The target was the UPF0102 protein OI18_17955 from Flavihumibacter: MSNHLSVGTGGEKIAADWLEAHGFVVMERNWRSGKREIDIIATKENRLHFIEVKTRRSTAFGMPEVQVDPAKLRSILIAAEAFLEQHPQWRRIQFDVVSIRLRGSDLSIDYFEDV

The starting design was an 89-residue minibinder: MAIIRITAYAVDGDELLFLVRVRIDDDNTYTFLVRVRRDDDDVDVDVSDEIRDLLPAIAAALREIARELRNRDYDEDDFVLARREIRVN

Modelled complex:
Amino acid sequence: MSNHLSVGTGGEKIAADWLEAHGFVVMERNWRSGKREIDIIATKENRLHFIEVKTRRSTAFGMPEVQVDPAKLRSILIAAEAFLEQHPQWRRIQFDVVSIRLRGSDLSIDYFEDV
Amino acid sequence: MAIIRITAYAVDGDELLFLVRVRIDDDNTYTFLVRVRRDDDDVDVDVSDEIRDLLPAIAAALREIARELRNRDYDEDDFVLARREIRVN
């Protein structure tokens, strides 16, 4: 039975598929360290990317939110450190955002690197 | 010329987590994390080969920032404690 897209878990699948179509190799989804979580961990060109997925469903106008709130970013950094302790070969990292906007049946994806 | 940007975050107790961004040209940035502990006189971090020659300057900067923050009162709700930009010829 086929699954329908959903904003939560479906958004991360959409982001993962988009990343793979754009040359990334997805290593982990929903990776957890204690109570902290990283939505997607992926690699491209000898760089390890820690990627936050933001999904919006709204008729409201507005710009995609590109900034990660400082508390959230700190949480992501601590989780990334834990991942790197388990994978010490990675010496070059990056923190990115994939923003998915649902507007009716239309879907748009924006990628914001090096946040 | 390289530009090094350092952001310091407060983590558990007297520890700091540094996010280090090294830009060696317009299209190349090397980013990594360094945790500096309370009594750490040695900053030992493995970096990409392309920026390894910058490591002594990076380590010196991290030590200086850590020393400044060690003598400073801060609110635990202040997530970013310092931002620095350094140019290395």

The site combined a target helix, carrying R74, L77, I78 and E81, with the strand around I93 and charged loop residues, notably R91, R92 and D114. The binder laid three strands across it. Binder Y9, V11, L17, L19 and L33 met the helix, T31 paired its backbone with that of target I93, and F79 reached from a loop to target A71 and R74. All structures and binding effects described here were predicted by computation, and none was measured.

## Variant 1: L17V and F79L

With L17V and F79L, predicted binding was much weaker than for the starting design. Binder L17, on the second strand, had rested against target L77 and I78, and F79 against target A71 and R74. Both replacements were smaller hydrophobes, so lost packing was plausible, but the variant could not be placed reliably and neither mutation could be singled out.

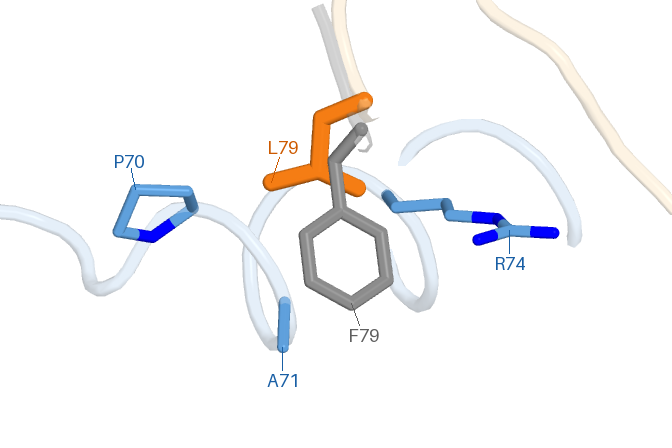
F79L beside target P70, A71 and R74, with the old side chain gray, the new one orange and target residues blue. Dashes in these pictures mark polar contacts in a single prediction; a bond that most other predictions lack is treated as absent in the text.

## Variant 2: T29R and D46A

T29R and D46A made predicted binding stronger. On the binder's third strand, R29 kept the backbone hydrogen bond to target R92, added one to target R47 despite their like charges, and formed salt bridges with target E113 and D114. In the binder's loop, A46 still touched target R91 but gave up the salt bridge, while binder R52 no longer sat near that same positive charge. Arginine probably suited the acidic patch, though either mutation could have contributed. Both were carried forward.

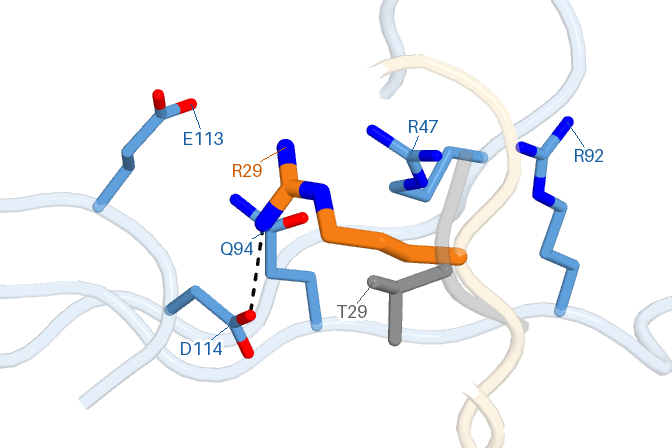
T29R with target R47, R92, E113 and D114.

## Variant 3: L17D and D27A

Compared with the new best design so far, L17D with D27A gave much weaker predicted binding. No dependable pose emerged. Binder D27, in a loop, had only grazed target R92, so the likelier cause was L17D, which would put a carboxylate against the nonpolar side chains of target L77 and I78.

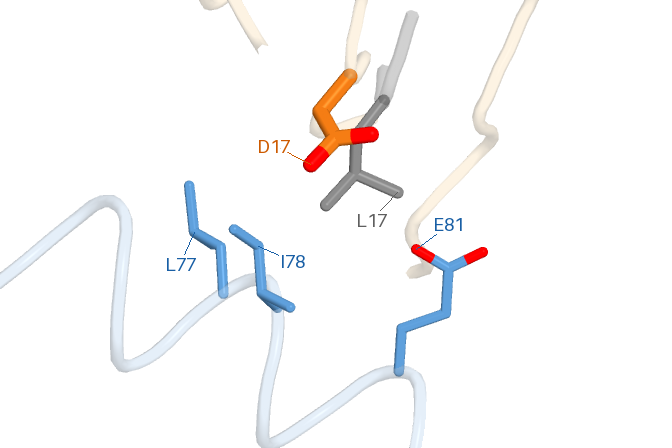
L17D with target L77, I78 and E81.

## Variant 4: E50D and E76D

E50D and E76D left predicted binding essentially unchanged and were not kept. Both shortened a binder loop residue while preserving its charge, and neither position made lasting contact with the target before or after.

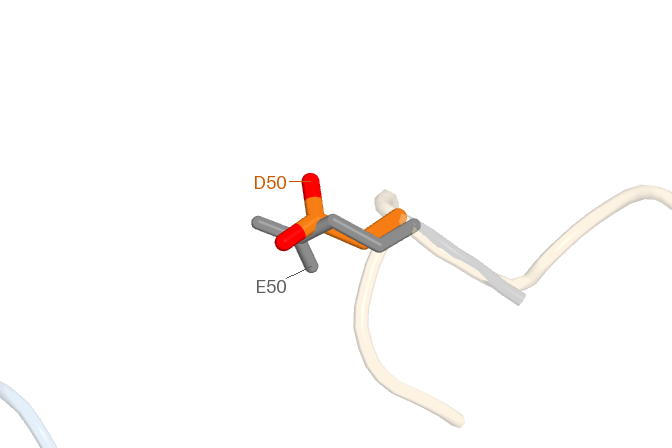
E50D, with no target residue near enough to draw.

## Variant 5: F32E and V47D

After F32E and V47D, predicted binding was far weaker. Binder F32 and V47 had only brushed the target near R91, and the acids made no stable contact. Farther away, binder Y9 stopped packing against target R74, A10 lost its hydrogen bond there, and V11 left target I78. Replacing hydrophobes with charges may have disturbed the binder's own packing and shifted its sheet.

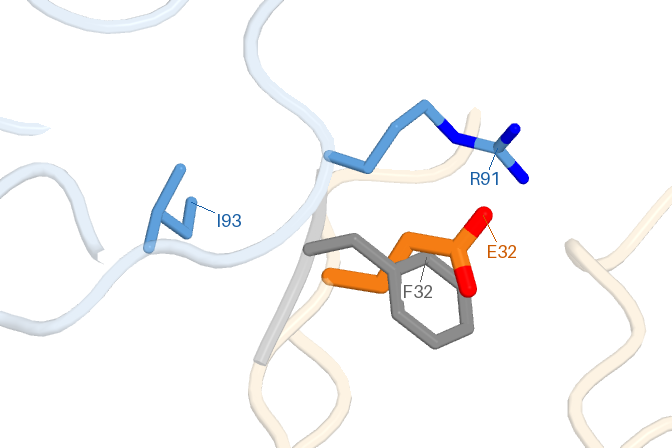
F32E with target R91 and I93.

## Variant 6: L33W and F79L

Pairing L33W with F79L made predicted binding much weaker. Binder L33, on the third strand, had fitted among target L77, A80, E81 and I93, where helix meets strand. Tryptophan may have been too bulky there, but with no trustworthy pose and F79 also changed, that remained an inference.

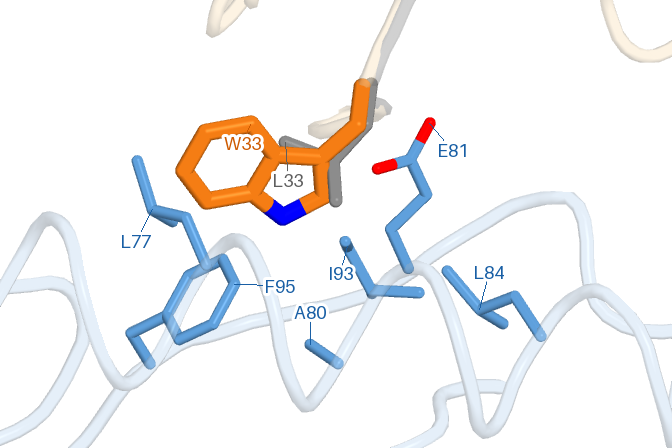
L33W laid onto the earlier design's pose, with target L77, A80, E81, L84 and I93.

## Variant 7: A10G and F79L

For A10G with F79L, predicted binding was again much weaker. The backbone hydrogen bond from binder position 10 to target R74 disappeared, L79 made no lasting contact, and binder V11 and L17 both came off target I78. Glycine's flexibility may have loosened the first strand.

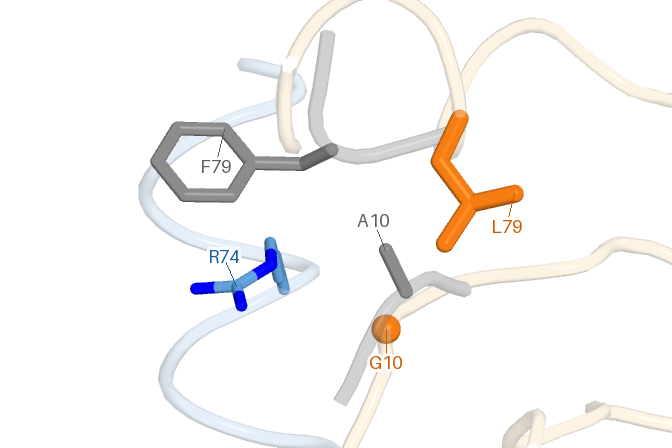
F79L and A10G near target R74, with the old binder laid onto the new pose.

## Variant 8: D12E and R35K

D12E and R35K gave stronger predicted binding. Binder D12 had only skimmed target R74, whereas the longer glutamate reached from its loop to form a salt bridge with target R36. On the third strand, K35 kept the salt bridge to target E81 and also engaged target E85. Packing spread as well, with binder L17 reaching target E81, L33 target L84, and F79 target P70. Both mutations preserved charge, suggesting that its placement mattered, and both joined the best design so far.

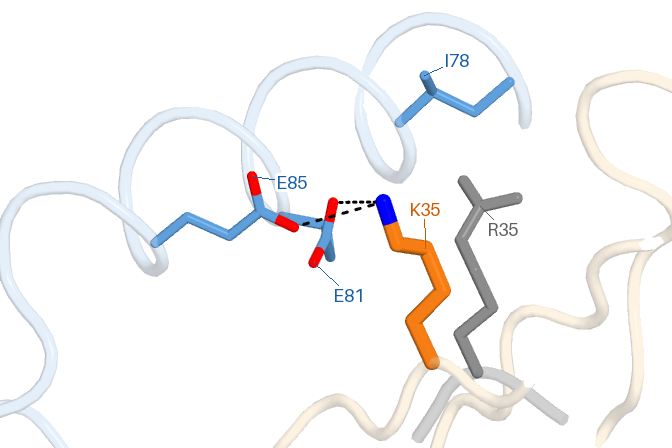
R35K with target I78, E81 and E85.

## Variant 9: A10L and F79V

Adding A10L and F79V made little difference to predicted binding, and neither was retained. Binder L10 kept the backbone hydrogen bond to target R74, and V79 still met target P70, A71 and R74. An aromatic ring was apparently dispensable there.

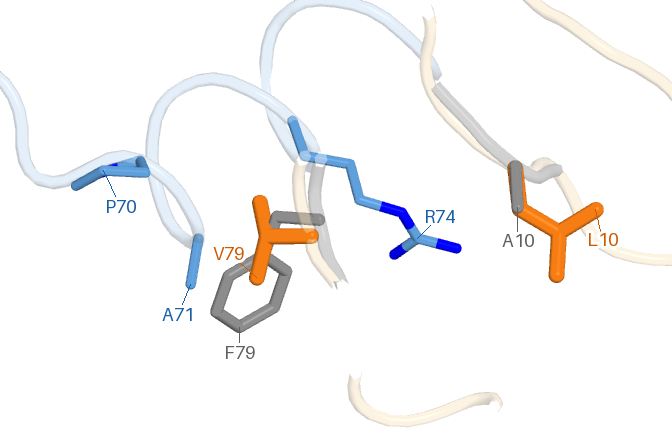
F79V and A10L with target P70, A71 and R74.

## Variant 10: E15L and Y30E

With E15L and Y30E, predicted binding was weaker. Binder position 15 stayed out of steady contact. On the third strand, E30 gained a salt bridge with target R92, yet binder R29 lost its backbone hydrogen bond to that residue, L33 left target L84, and A46 left target R91. The new charge pair seemingly did not make up for the altered seating.

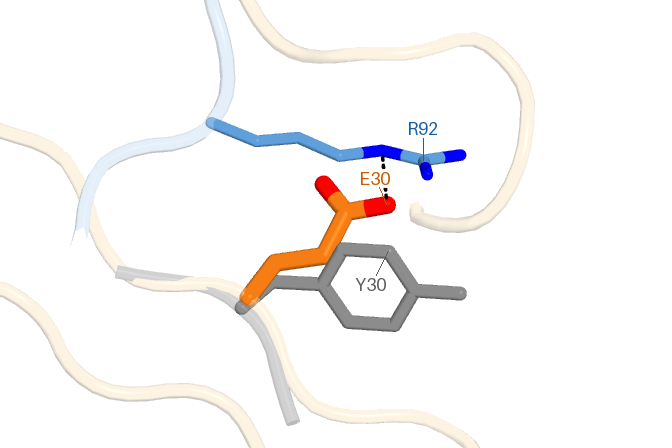
Y30E with target R92.

## Variant 11: L17R and A46H

L17R together with A46H made predicted binding far weaker. Binder H46 touched target R91 as alanine had. Binder R17 formed a salt bridge with target E81 but abandoned target L77 and I78, and the first strand lost contacts with target R74 and I78. Trading nonpolar packing for a charge pair was the probable cost.

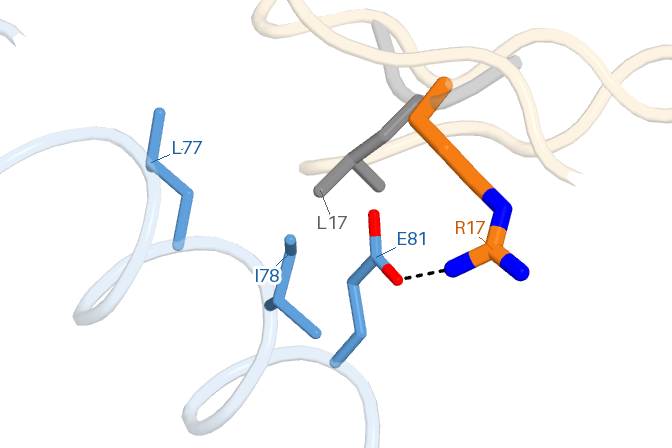
L17R with target L77, I78 and E81.

## Variant 12: A10K and L17M

The variant carrying A10K and L17M had weaker predicted binding. Binder K10 reached target I78 and formed a salt bridge with target E81, but lost its backbone hydrogen bond to target R74. Binder M17, although hydrophobic, no longer covered target L77 and I78. Either mutation could have driven the rearrangement.

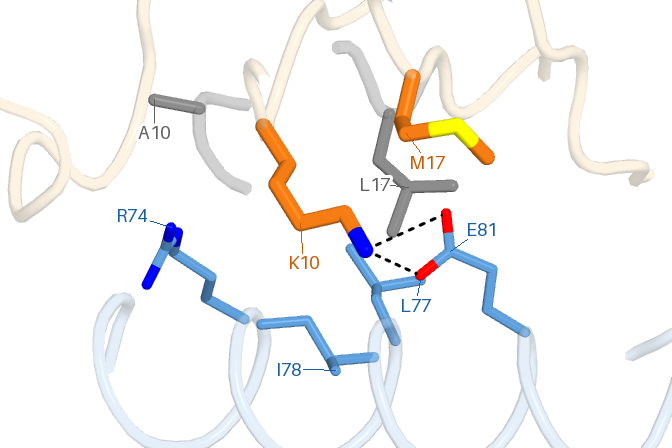
L17M and A10K with target R74, L77, I78 and E81.

## Variant 13: D14E and F79L

D14E with F79L left predicted binding about the same, and the pair was not kept. Binder position 14 made no stable contact, while L79 held target P70 and A71 but released R74. This tolerance pointed to L17V, L33W and A10G as the main liabilities in the earlier F79L variants, although those were made on different backgrounds.

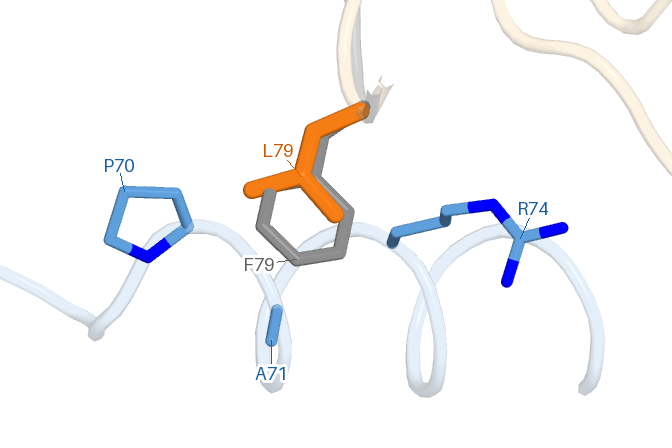
F79L with target P70, A71 and R74.

## Variant 14: L33Y and V47I

Introducing L33Y and V47I gave much weaker predicted binding. The complex could not be modelled with confidence. V47I was a conservative change at the margin, whereas binder L33 had nestled among target A80, E81, L84 and I93. As with tryptophan, an aromatic ring probably fitted that space poorly.

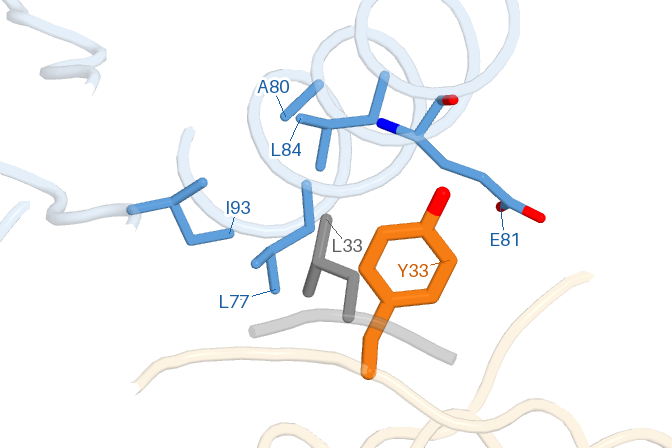
L33Y with target L77, A80, E81, L84 and I93.

## Variant 15: L17A and K35Y

With L17A and K35Y, predicted binding became far weaker, and there was no reliable pose to inspect. Alanine would remove most of the side chain covering target L77 and I78, and tyrosine could not form the salt bridges with target E81 and E85. Both losses may have mattered.

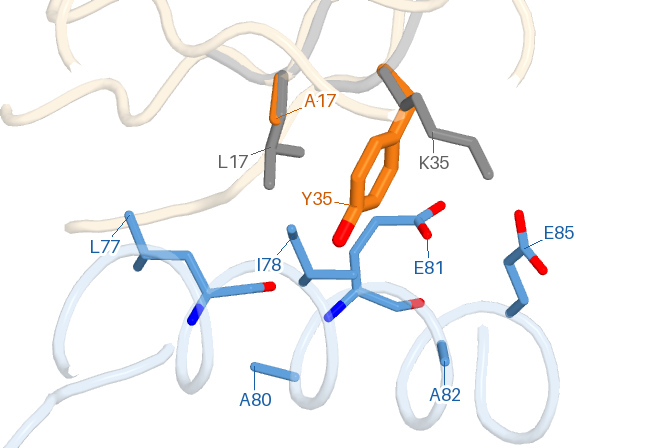
K35Y and L17A laid onto the earlier design's pose, with target L77, I78, E81 and E85.

## Variant 16: F32Y and S48E

F32Y and S48E produced no appreciable change in predicted binding and were not carried forward. Both new side chains lay against target R91 and R92. Binder E48 formed a salt bridge with target R91, replacing serine's hydrogen bond to its backbone. Extra contact with these loop arginines brought no evident benefit.

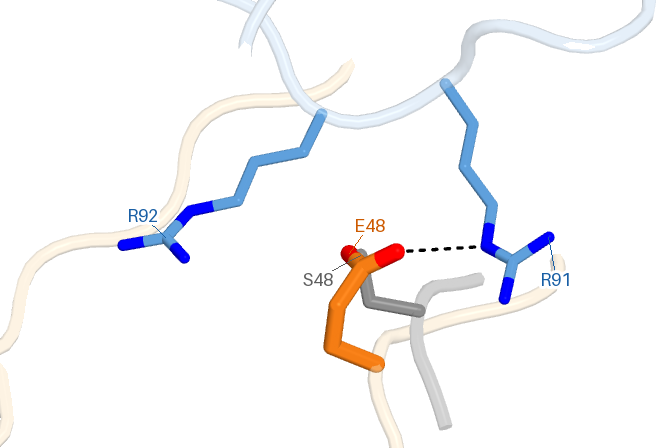
S48E with target R91 and R92.

## Variant 17: A10I and R21L

A10I combined with R21L made predicted binding weaker. Binder I10 preserved the backbone hydrogen bond to target R74, as the tolerated leucine had. On the second strand, R21L removed the salt bridge with target D114 and supplied nothing in its place, making it the likelier cause.

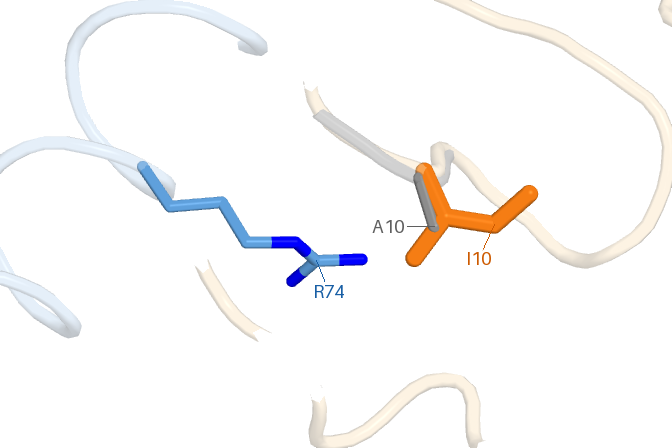
A10I with target R74.

## Variant 18: Y30Q and T31M

For Y30Q and T31M, predicted binding came out weaker. Binder M31 kept the backbone pairing with target I93 and extended to target F95, and Q30 still touched target R92. However, binder R29 and S48 lost their hydrogen bonds to target R92 and R91, respectively, and L33 left target L84. The resemblance to Y30E suggested that losing tyrosine contributed.

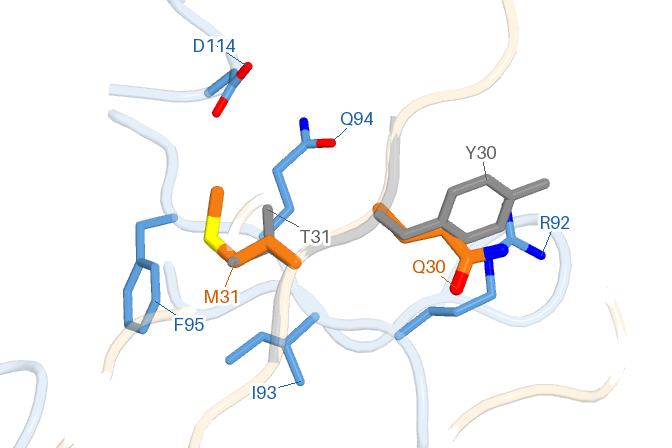
T31M and Y30Q with target R92, I93 and F95.

## Variant 19: Y30A and F79W

Y30A with F79W resulted in weaker predicted binding. Binder A30 no longer reached target R92, and the backbone bonds from R29 to target R92 and from T31 to target I93 were lost, although binder E50 gained a salt bridge with target R92. Binder W79 kept target A71 and R74 but left P70. Tyrosine may have steadied the strand pairing, though an effect of tryptophan could not be excluded.

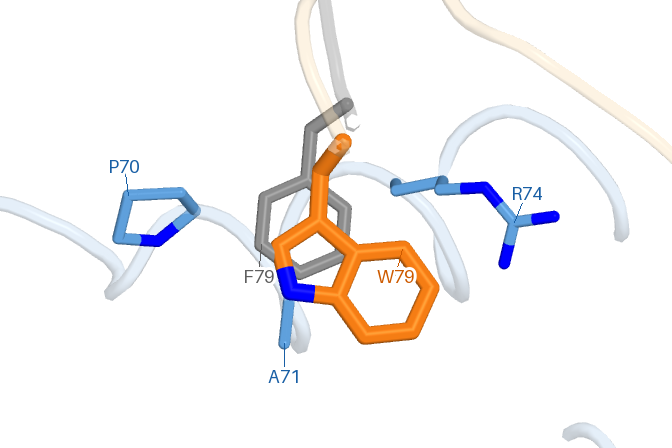
F79W with target P70, A71 and R74.

## The resulting design

The best design overall was variant 8, which carried T29R, D46A, D12E and R35K and had stronger predicted binding than the start, with a confidently modelled interface: MAIIRITAYAVEGDELLFLVRVRIDDDNRYTFLVKVRRDDDDVDVAVSDEIRDLLPAIAAALREIARELRNRDYDEDDFVLARREIRVN

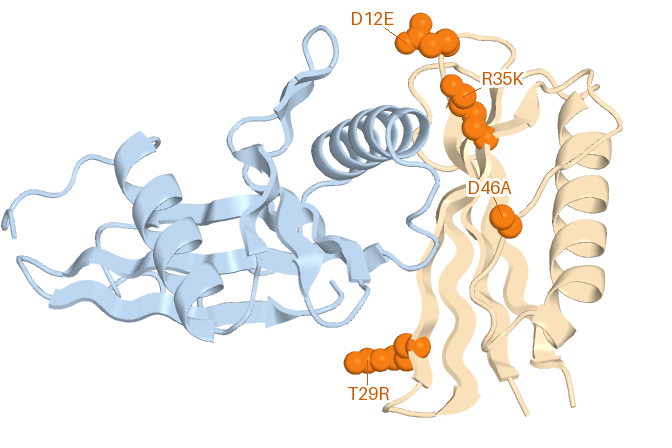
The whole final complex, with the target pale blue, the binder pale orange and side chains that differ from the start as orange spheres.

## What this target wants

The predictions favored a closely fitted nonpolar center, with leucine at binder position 17 over target L77 and I78, and leucine at 33 between the target's helix and I93. Binder Y9, V11 and L19 completed that surface. Every variant replacing L17 or L33 had weaker predicted binding, though each carried another mutation.

They also favored intact backbone hydrogen bonds from binder position 10 to target R74, 29 to target R92, and 31 to target I93. Alanine or leucine served at binder position 10, and tyrosine was preferred at 30. Position 79 was more forgiving, accepting valine or leucine in the final background.

Around the rim, the favored charges were binder R21 and R29 facing target D114, K35 facing target E81 and E85, and E12 facing target R36. The predictions argued against smaller or charged residues at binder position 17, aromatics at 33, glycine at 10, and acids at 32 and 47 together. Above all, they disfavored gaining a salt bridge at the expense of central packing or backbone hydrogen bonds.